Target, an uncharacterized exonuclease domain-containing protein (At3g15140) from Arabidopsis thaliana: MASAFSAFRVSLSRISPFRDTRFSYPATLALAHTKRIMCNSSHSVSPSPSPSDFSSSSSSSSSSPSTFSLMETSENARWRPMCLYYTHGKCTKMDDPAHLEIFNHDCSKELRVAAADLERKKSQEFNFFLVIDLEGKVEILEFPILIVDAKTMEVVDLFHRFVRPTKMSEQAINKYIEGKYGELGVDRVWHDTAIPFKQVVEEFEVWLAEHDLWDKDTDWGLNDAAFVTCGNWDIKTKIPEQCVVSNINLPPYFMEWINLKDVYLNFYGREARGMVSMMRQCGIKLMGSHHLGIDDTKNITRVVQRMLSEGAVLKLTARRSKSNMRNVEFLFKNRIK

Starting binder, a 124-residue nanobody: QVQLVESGGGLVQAGGSLRLSCAASGFTFSDYTMAWFRRAPGKEREFVAAISSSGGKTFYTDSVKGRFTISRDHAKNTVSLQMNSLRPEDTAVYYCAAEWHDKFIGEPAEFEYWGQGTRVTVSA

Folding the sequences together gives this model.
Amino acid sequence: MASAFSAFRVSLSRISPFRDTRFSYPATLALAHTKRIMCNSSHSVSPSPSPSDFSSSSSSSSSSPSTFSLMETSENARWRPMCLYYTHGKCTKMDDPAHLEIFNHDCSKELRVAAADLERKKSQEFNFFLVIDLEGKVEILEFPILIVDAKTMEVVDLFHRFVRPTKMSEQAINKYIEGKYGELGVDRVWHDTAIPFKQVVEEFEVWLAEHDLWDKDTDWGLNDAAFVTCGNWDIKTKIPEQCVVSNINLPPYFMEWINLKDVYLNFYGREARGMVSMMRQCGIKLMGSHHLGIDDTKNITRVVQRMLSEGAVLKLTARRSKSNMRNVEFLFKNRIK
Amino acid sequence: QVQLVESGGGLVQAGGSLRLSCAASGFTFSDYTMAWFRRAPGKEREFVAAISSSGGKTFYTDSVKGRFTISRDHAKNTVSLQMNSLRPEDTAVYYCAAEWHDKFIGEPAEFEYWGQGTRVTVSA
Repeated sequence: MASAFSAFRVSLSRISPFRDTRFSYPATLALAHTKRIMCNSSHSVSPSPSPSDFSSSSSSSSSSPSTFSLMETSENARWRPMCLYYTHGKCTKMDDPAHLEIFNHDCSKELRVAAADLERKKSQEFNFFLVIDLEGKVEILEFPILIVDAKTMEVVDLFHRFVRPTKMSEQAINKYIEGKYGELGVDRVWHDTAIPFKQVVEEFEVWLAEHDLWDKDTDWGLNDAAFVTCGNWDIKTKIPEQCVVSNINLPPYFMEWINLKDVYLNFYGREARGMVSMMRQCGIKLMGSHHLGIDDTKNITRVVQRMLSEGAVLKLTARRSKSNMRNVEFLFKNRIK
Repeated sequence: QVQLVESGGGLVQAGGSLRLSCAASGFTFSDYTMAWFRRAPGKEREFVAAISSSGGKTFYTDSVKGRFTISRDHAKNTVSLQMNSLRPEDTAVYYCAAEWHDKFIGEPAEFEYWGQGTRVTVSA
């Protein structure tokens, strides 16, 4: 039987995604540490690419073909939610076959790249893309990042944390988390794992240094890498607001980014105003829960992979002013307004 | 499939009133922030008003405060904009928009779903 993922069986009608059996994450996070497992992109065997090149119908937009098919791959026919204790490096059930059957412990599973996808790929100005999609309306609640190798398009690793608000009472937090995550079955993992944003930043900087993406001597931005967002809000607005709340300085690696929507507009010559719109126009089937940050980040990554495979070049779209870090310079003349 | 359908636009004399309505479908209405934007001829879209997913918070651009009221009806999946004391500078196409995050930004680029717009013309 399908997992108890409240959003998904995505292959069903999108009218009733909540009819799918909701999945439950493991209730217990043991104190024993699980070694962090990097997503290995060296495997040459991938599922066939989604082979669809037909147009989505919009009245002026025919250049973004799409196909939704029950026959895309055998792996797509049997989607499993990621183990969210695993994405935090804290799963204690890596040796339990029953657990592994229910939960995905491979951060690249829906993100594999076929050799044919590289045929039209162009050289990139960065070695890596860090795809990020923050979640949370008042304070950040989820901080998910995927590293994509710009040459191979493979997922290299992930960094994923749930974030604990500091300006809300315990009662307010409990109500908010139940409302936000209760239907997804994620609320228990959040309560078990969420840490303050300051600690998330500290752990993130260790992780960045482990990948040679940033260190204390890096003046501005990332080393040979760039953040990719779906929109400007996450890095332009939410990060600085959270830094004020958390009483930390704005980290120097958040001074520039790529807004994928602006690159998309310039590459395809047409607007897509969000993740769902980009996926529909590209014919990419939504996987997982649309409102869970790690799943959204994976789906945005699938758009990045499609665009790269079709010859897109991802360039910085926005940069903060060194003299006034709240002032953002937009580098694309043609951008989503 | 998400749809936002505006209605209620038209021609009105300065000082008059109009009520815009937006019918929403294809998503769980109570999870979304709803907003009205407008575009005057030759100009870019600008923020007018927004209402949080719960309906508990409302936001207005300075030029419409005290004249416009945004509201939402969860039973009918509609958001409305009551526009009173209309001025010629309120002449624009008015757009309904939706965004899942309950943080309001005032930037059209951050809203994923849009209606087709309804024209409001305010004559002197």

The site combined the target's aromatic Trp233 with many basic residues, including Lys137, Lys180, Lys236, Arg273 and Lys337. The nanobody engaged it mainly through CDR3, whose Lys103, Ile105 and Glu110 gathered around Trp233, while its Asp102 and Glu107 formed salt bridges with Lys137 and Lys236, respectively. Residues are numbered sequentially along each chain, not by an antibody scheme. All structures and binding changes described here were computed, not measured at the bench.

## Round 1: W100N/I105V

The CDR3 pair W100N/I105V was predicted to impair binding severely. Binder Trp100 had rested against target Lys180 and His291, and binder Ile105 against target Trp233, but the variant could not be placed reliably. Replacing a broad indole with a small amide seems more disruptive than trimming a methyl group, although neither substitution was tested alone. The starting design remained the current lead.

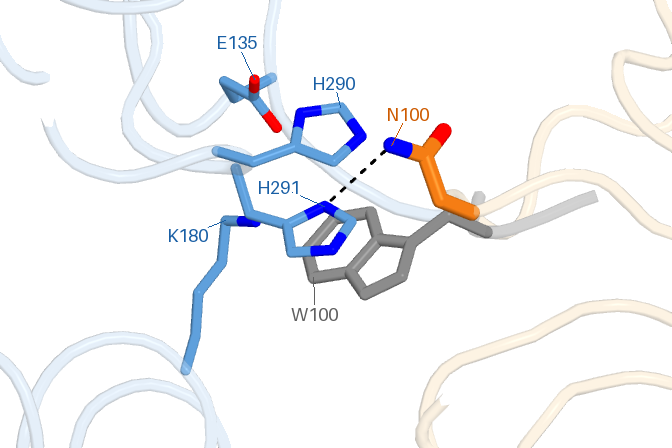
W100N near target Glu135, Lys180, His290 and His291, with the old side chain in gray, the new one in orange and target residues in blue. In every panel, a dashed line is a polar contact in that particular model; the text goes by what most predictions agree on, which may be fewer bonds.

## Round 2: E110L/Y113I

With E110L/Y113I, also in CDR3, the modelled interface deteriorated sharply. Binder Glu110 had lain against target Trp233 and hydrogen-bonded to the backbone of Asn232 and Trp233, whereas binder Tyr113 only grazed target Val276. No convincing binding mode remained. Leucine's side chain cannot accept hydrogen bonds, which makes position 110 the likelier cause without proving it. Both substitutions were dropped.

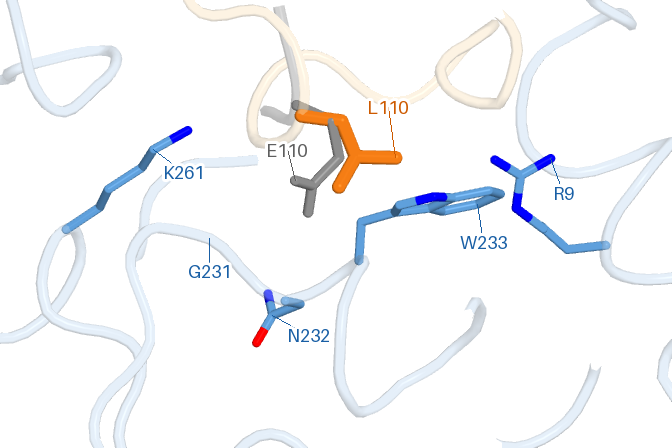
E110L among target Gly231, Asn232, Trp233 and Lys261.

## Round 3: H101A/I105S

H101A/I105S outperformed the starting design in silico by a wide margin and became the current lead. In CDR3, His101 had brushed target Glu135, and Ala101 made similarly faint contact with target Lys137. Ser105 stayed against target Trp233, as isoleucine had. The binder shifted, losing hydrogen bonds from its Glu110 and Glu112 to the target backbone. These contacts do not explain the gain. Smaller side chains may have let the loop settle more comfortably, but the credit belongs to the pair.

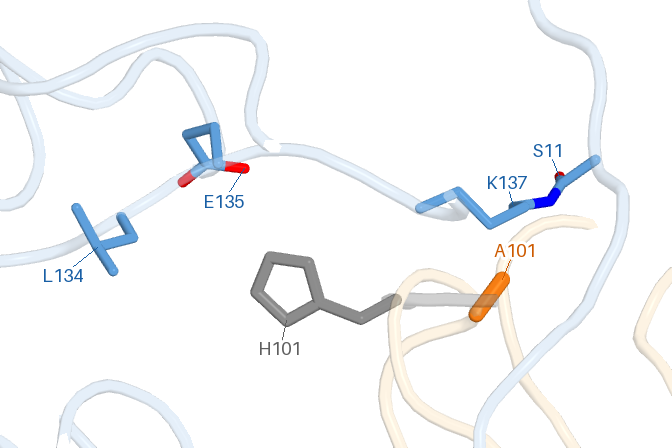
H101A beside target Leu134, Glu135 and Lys137.

## Round 4: K57E/A109S

K57E/A109S left predicted binding essentially unchanged. In CDR2, position 57 traded contact with target Phe8 for a salt bridge to Lys137. In CDR3, Ser109 kept alanine's contacts with target Ile336 and Lys337 and added a backbone hydrogen bond to Lys261. As the binder moved, it picked up other contacts, but its Phe111 lost a backbone hydrogen bond to target Arg273. Gains and losses may have cancelled, and the pair was not kept.

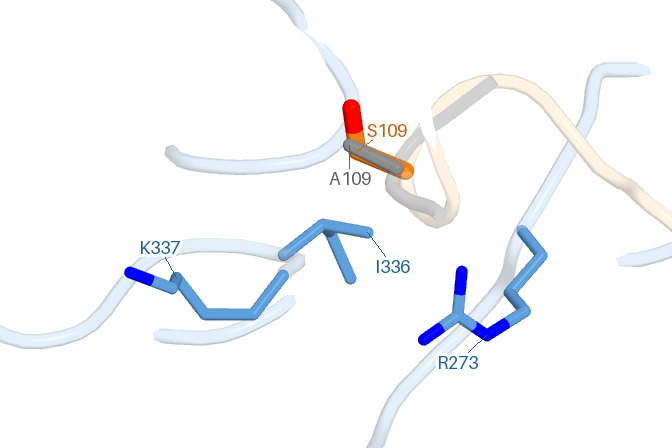
A109S beside target Arg273, Ile336 and Lys337.

## Round 5: K57I/D102W

The K57I/D102W variant was expected to be a weaker binder than the current lead and was set aside. Binder Ile57 preserved the contact with target Phe8. In CDR3, Asp102 had formed a salt bridge with target Lys180, despite sitting near the acidic Glu135. Trp102 instead leaned on target Lys137 and Tyr176, with a hydrogen bond between its backbone and that of Lys137. The new packing perhaps failed to repay the lost charge pair, though Ile57 may also have contributed.

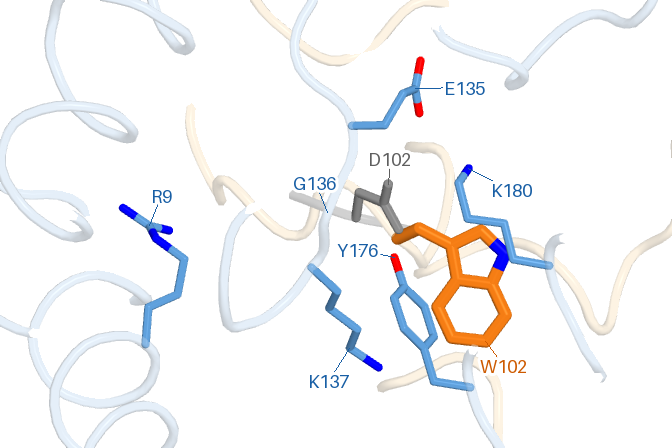
D102W among target Glu135, Gly136, Lys137, Tyr176 and Lys180.

## Round 6: A109W

A109W underperformed badly in silico and was discarded. The small CDR3 alanine had nestled against Ile336 and Lys337 at the target's C-terminus, and with tryptophan there the binder had no dependable placement. The space probably could not accommodate so large a ring.

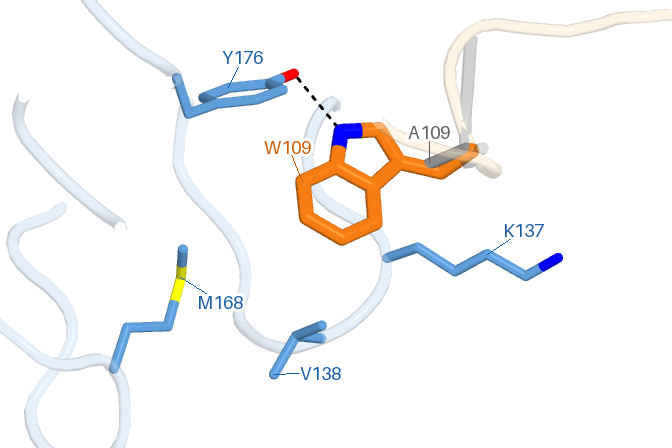
A109W, with the old binder laid onto the new pose, near target Lys137, Val138, Met168 and Tyr176.

## Round 7: P108Q

P108Q was predicted to improve binding slightly and was carried forward. Binder Pro108, in CDR3, had offered a backbone hydrogen bond to target Arg273. Glutamine retained it and also reached target Lys337, lying against it and hydrogen-bonding to its backbone. In the adjusted pose, binder Glu107 met target Trp233, and binder Glu110 regained its bond to target Asn232. A longer, polar side chain plausibly suited the end of the target chain better than proline's compact ring.

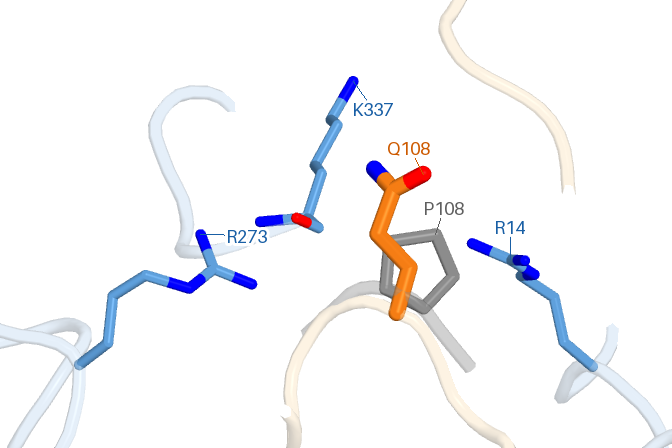
P108Q with target Arg14, Arg273 and Lys337.

## Round 8: S53Q

The modelled interface neither improved nor deteriorated appreciably with S53Q. Like serine, glutamine at this CDR2 position only skimmed target Lys137. A shift brought the binder against target Phe5 and Phe8 but cost contacts with Tyr176 and Trp233. Extra length without charge apparently offered little here, and the current lead stood.

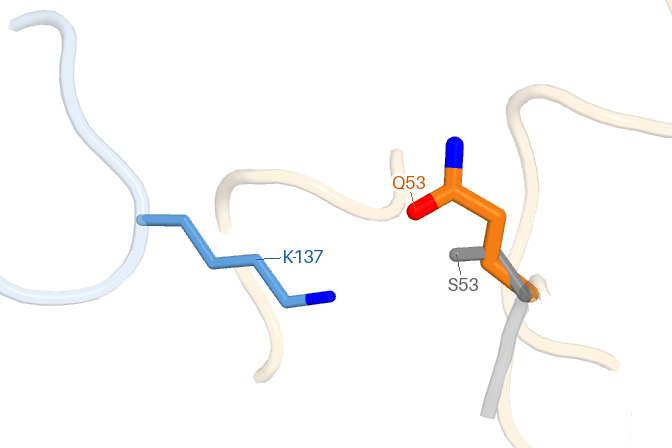
S53Q next to target Lys137.

## Round 9: A109R

A109R was expected to make a far weaker binder and was not retained. Where alanine had fitted against target Ile336 and Lys337, arginine left the complex without a trustworthy arrangement. Repulsion from nearby basic residues is possible, but uncharged tryptophan had also fared very poorly, while serine was tolerated alongside K57E. Size is therefore the simpler explanation.

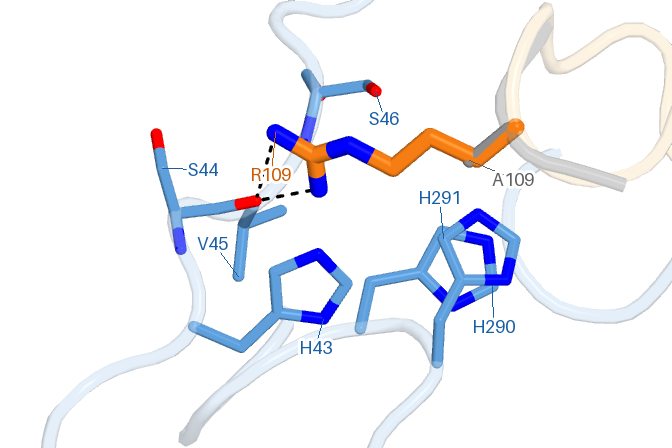
A109R, with the old binder superimposed on the new pose, near target His43, Ser44, Val45, Ser46, His290 and His291.

## Round 10: S53R

S53R performed about as well as the current lead in silico and was not adopted. Binder position 53 exchanged its glancing contact with target Lys137 for packing and a hydrogen bond with His291. However, the repositioned binder lost the contacts of its Trp100 with His291 and its Asp102 with Lys137. The new interactions seem to have merely replaced existing ones.

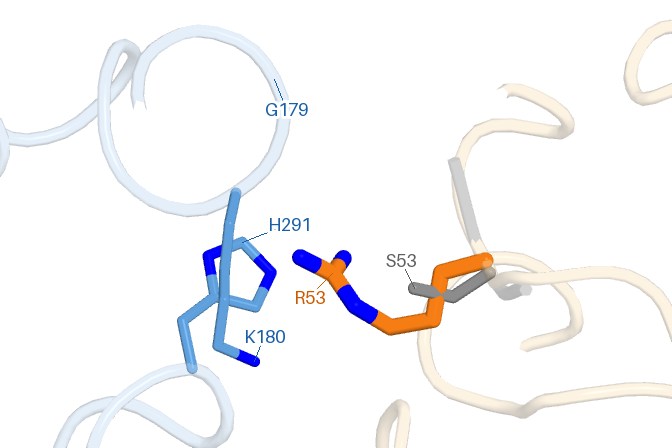
S53R, with the old binder laid onto the new pose, near target Gly179, Lys180 and His291.

## Round 11: S53D

With S53D, the modelled interface improved slightly, and the substitution joined the current lead. Aspartate turned serine's marginal contact with target Lys137 into a salt bridge, while binder Phe59 and Phe104 settled against target Phe5. Because neither glutamine nor arginine had helped, the negative charge was the likely advantage.

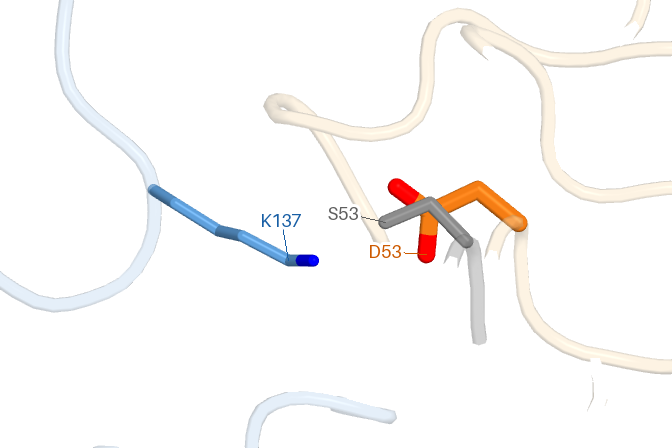
S53D next to target Lys137.

## Round 12: D102E

D102E made no clear difference to predicted binding, so aspartate stayed. Binder Glu102 preserved the salt bridge to target Lys180 and added hydrogen bonds to Tyr176 and the Gly136 backbone, but remained close to the like-charged Glu135. Elsewhere, the binder gained contacts with target Phe18 and lost others with Phe5. Either acid appeared able to supply what this position needed.

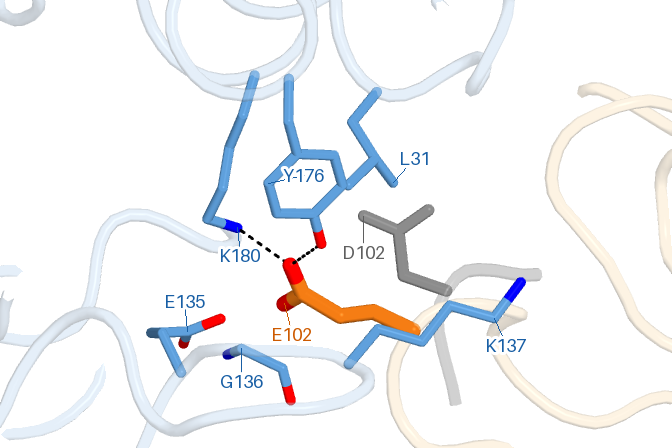
D102E among target Leu31, Glu135, Gly136, Lys137, Tyr176 and Lys180.

## Round 13: K103I

K103I was predicted to impair binding greatly and was rejected. Lys103, in CDR3, had both lain against target Trp233 and made a backbone hydrogen bond to it, whereas the variant found no well-defined position. Lysine's long, flexible chain may fit along the indole in a way that the shorter, branched isoleucine cannot, though the lost charge could also matter.

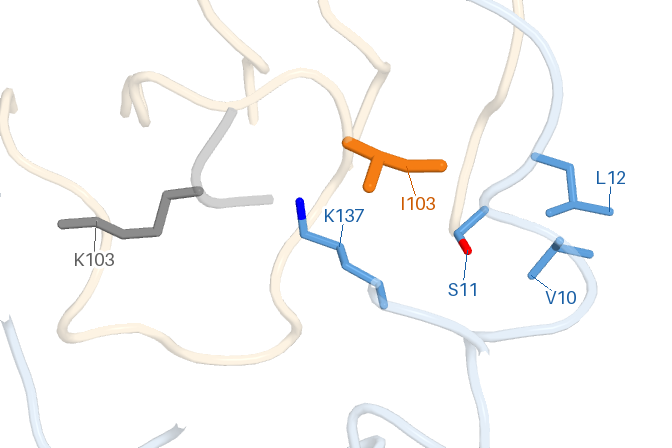
K103I, with the old binder overlaid on the new pose, near target Val10, Ser11, Leu12 and Lys137.

## Round 14: D102E/F104W

D102E/F104W roughly matched the current lead in silico and was not carried forward. Binder Glu102 again kept the salt bridge to target Lys180 and bonded to Gly136 and Tyr176. Binder Trp104 extended phenylalanine's contact with target Phe5 to Ala4 and Lys137. Meanwhile, target Trp233 lost its hydrogen bond with binder Lys103 and its contact with binder Glu107, which may have offset those additions.

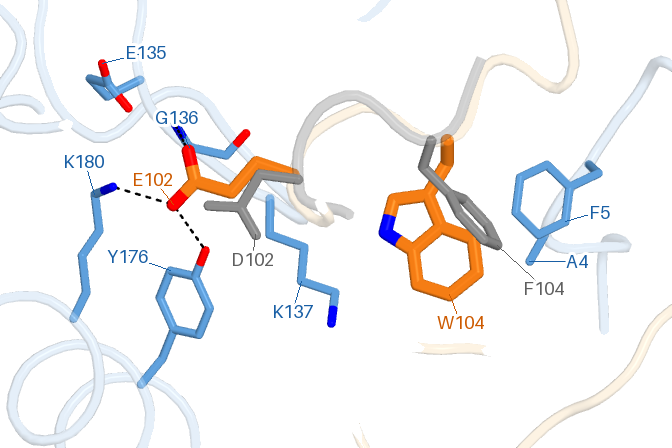
D102E/F104W with target Ala4, Phe5, Glu135, Gly136, Lys137, Tyr176 and Lys180.

## What the predictions favor

The best design carried S53D/H101A/I105S/P108Q: QVQLVESGGGLVQAGGSLRLSCAASGFTFSDYTMAWFRRAPGKEREFVAAISDSGGKTFYTDSVKGRFTISRDHAKNTVSLQMNSLRPEDTAVYYCAAEWADKFSGEQAEFEYWGQGTRVTVSA

It was expected to be a far stronger binder than the starting nanobody, although its interface was predicted with only moderate confidence. The largest step came from H101A/I105S.

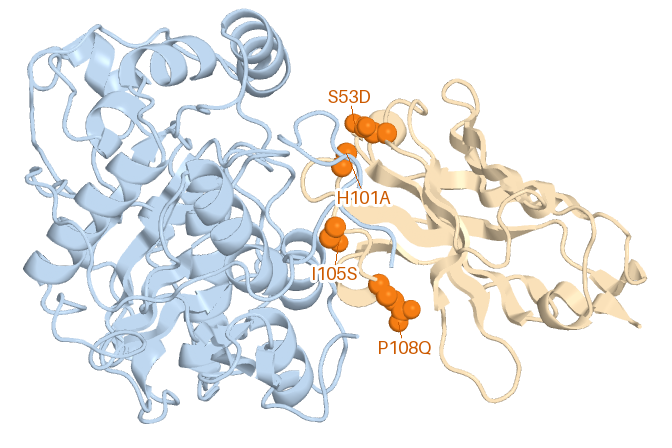
The final complex, with the target in pale blue, the binder in pale orange and the S53D/H101A/I105S/P108Q side chains as orange spheres.

For this target, the predictions favor a CDR3 that surrounds Trp233 with binder Lys103, Ser105, Glu107 and Glu110, and keeps binder Trp100 against target His291. They favor acidic side chains at binder positions 53, 102 and 107, facing target Lys137, Lys180 and Lys236, respectively. Small residues suit binder positions 101 and 105 together, while a polar glutamine at 108 and a small residue at 109 fit the target's C-terminus.

The clearest things to avoid are bulk at position 109 and isoleucine in place of Lys103. Replacing Trp100 or Glu110, or removing the acid at 102, also looks risky, although that evidence comes only from paired substitutions.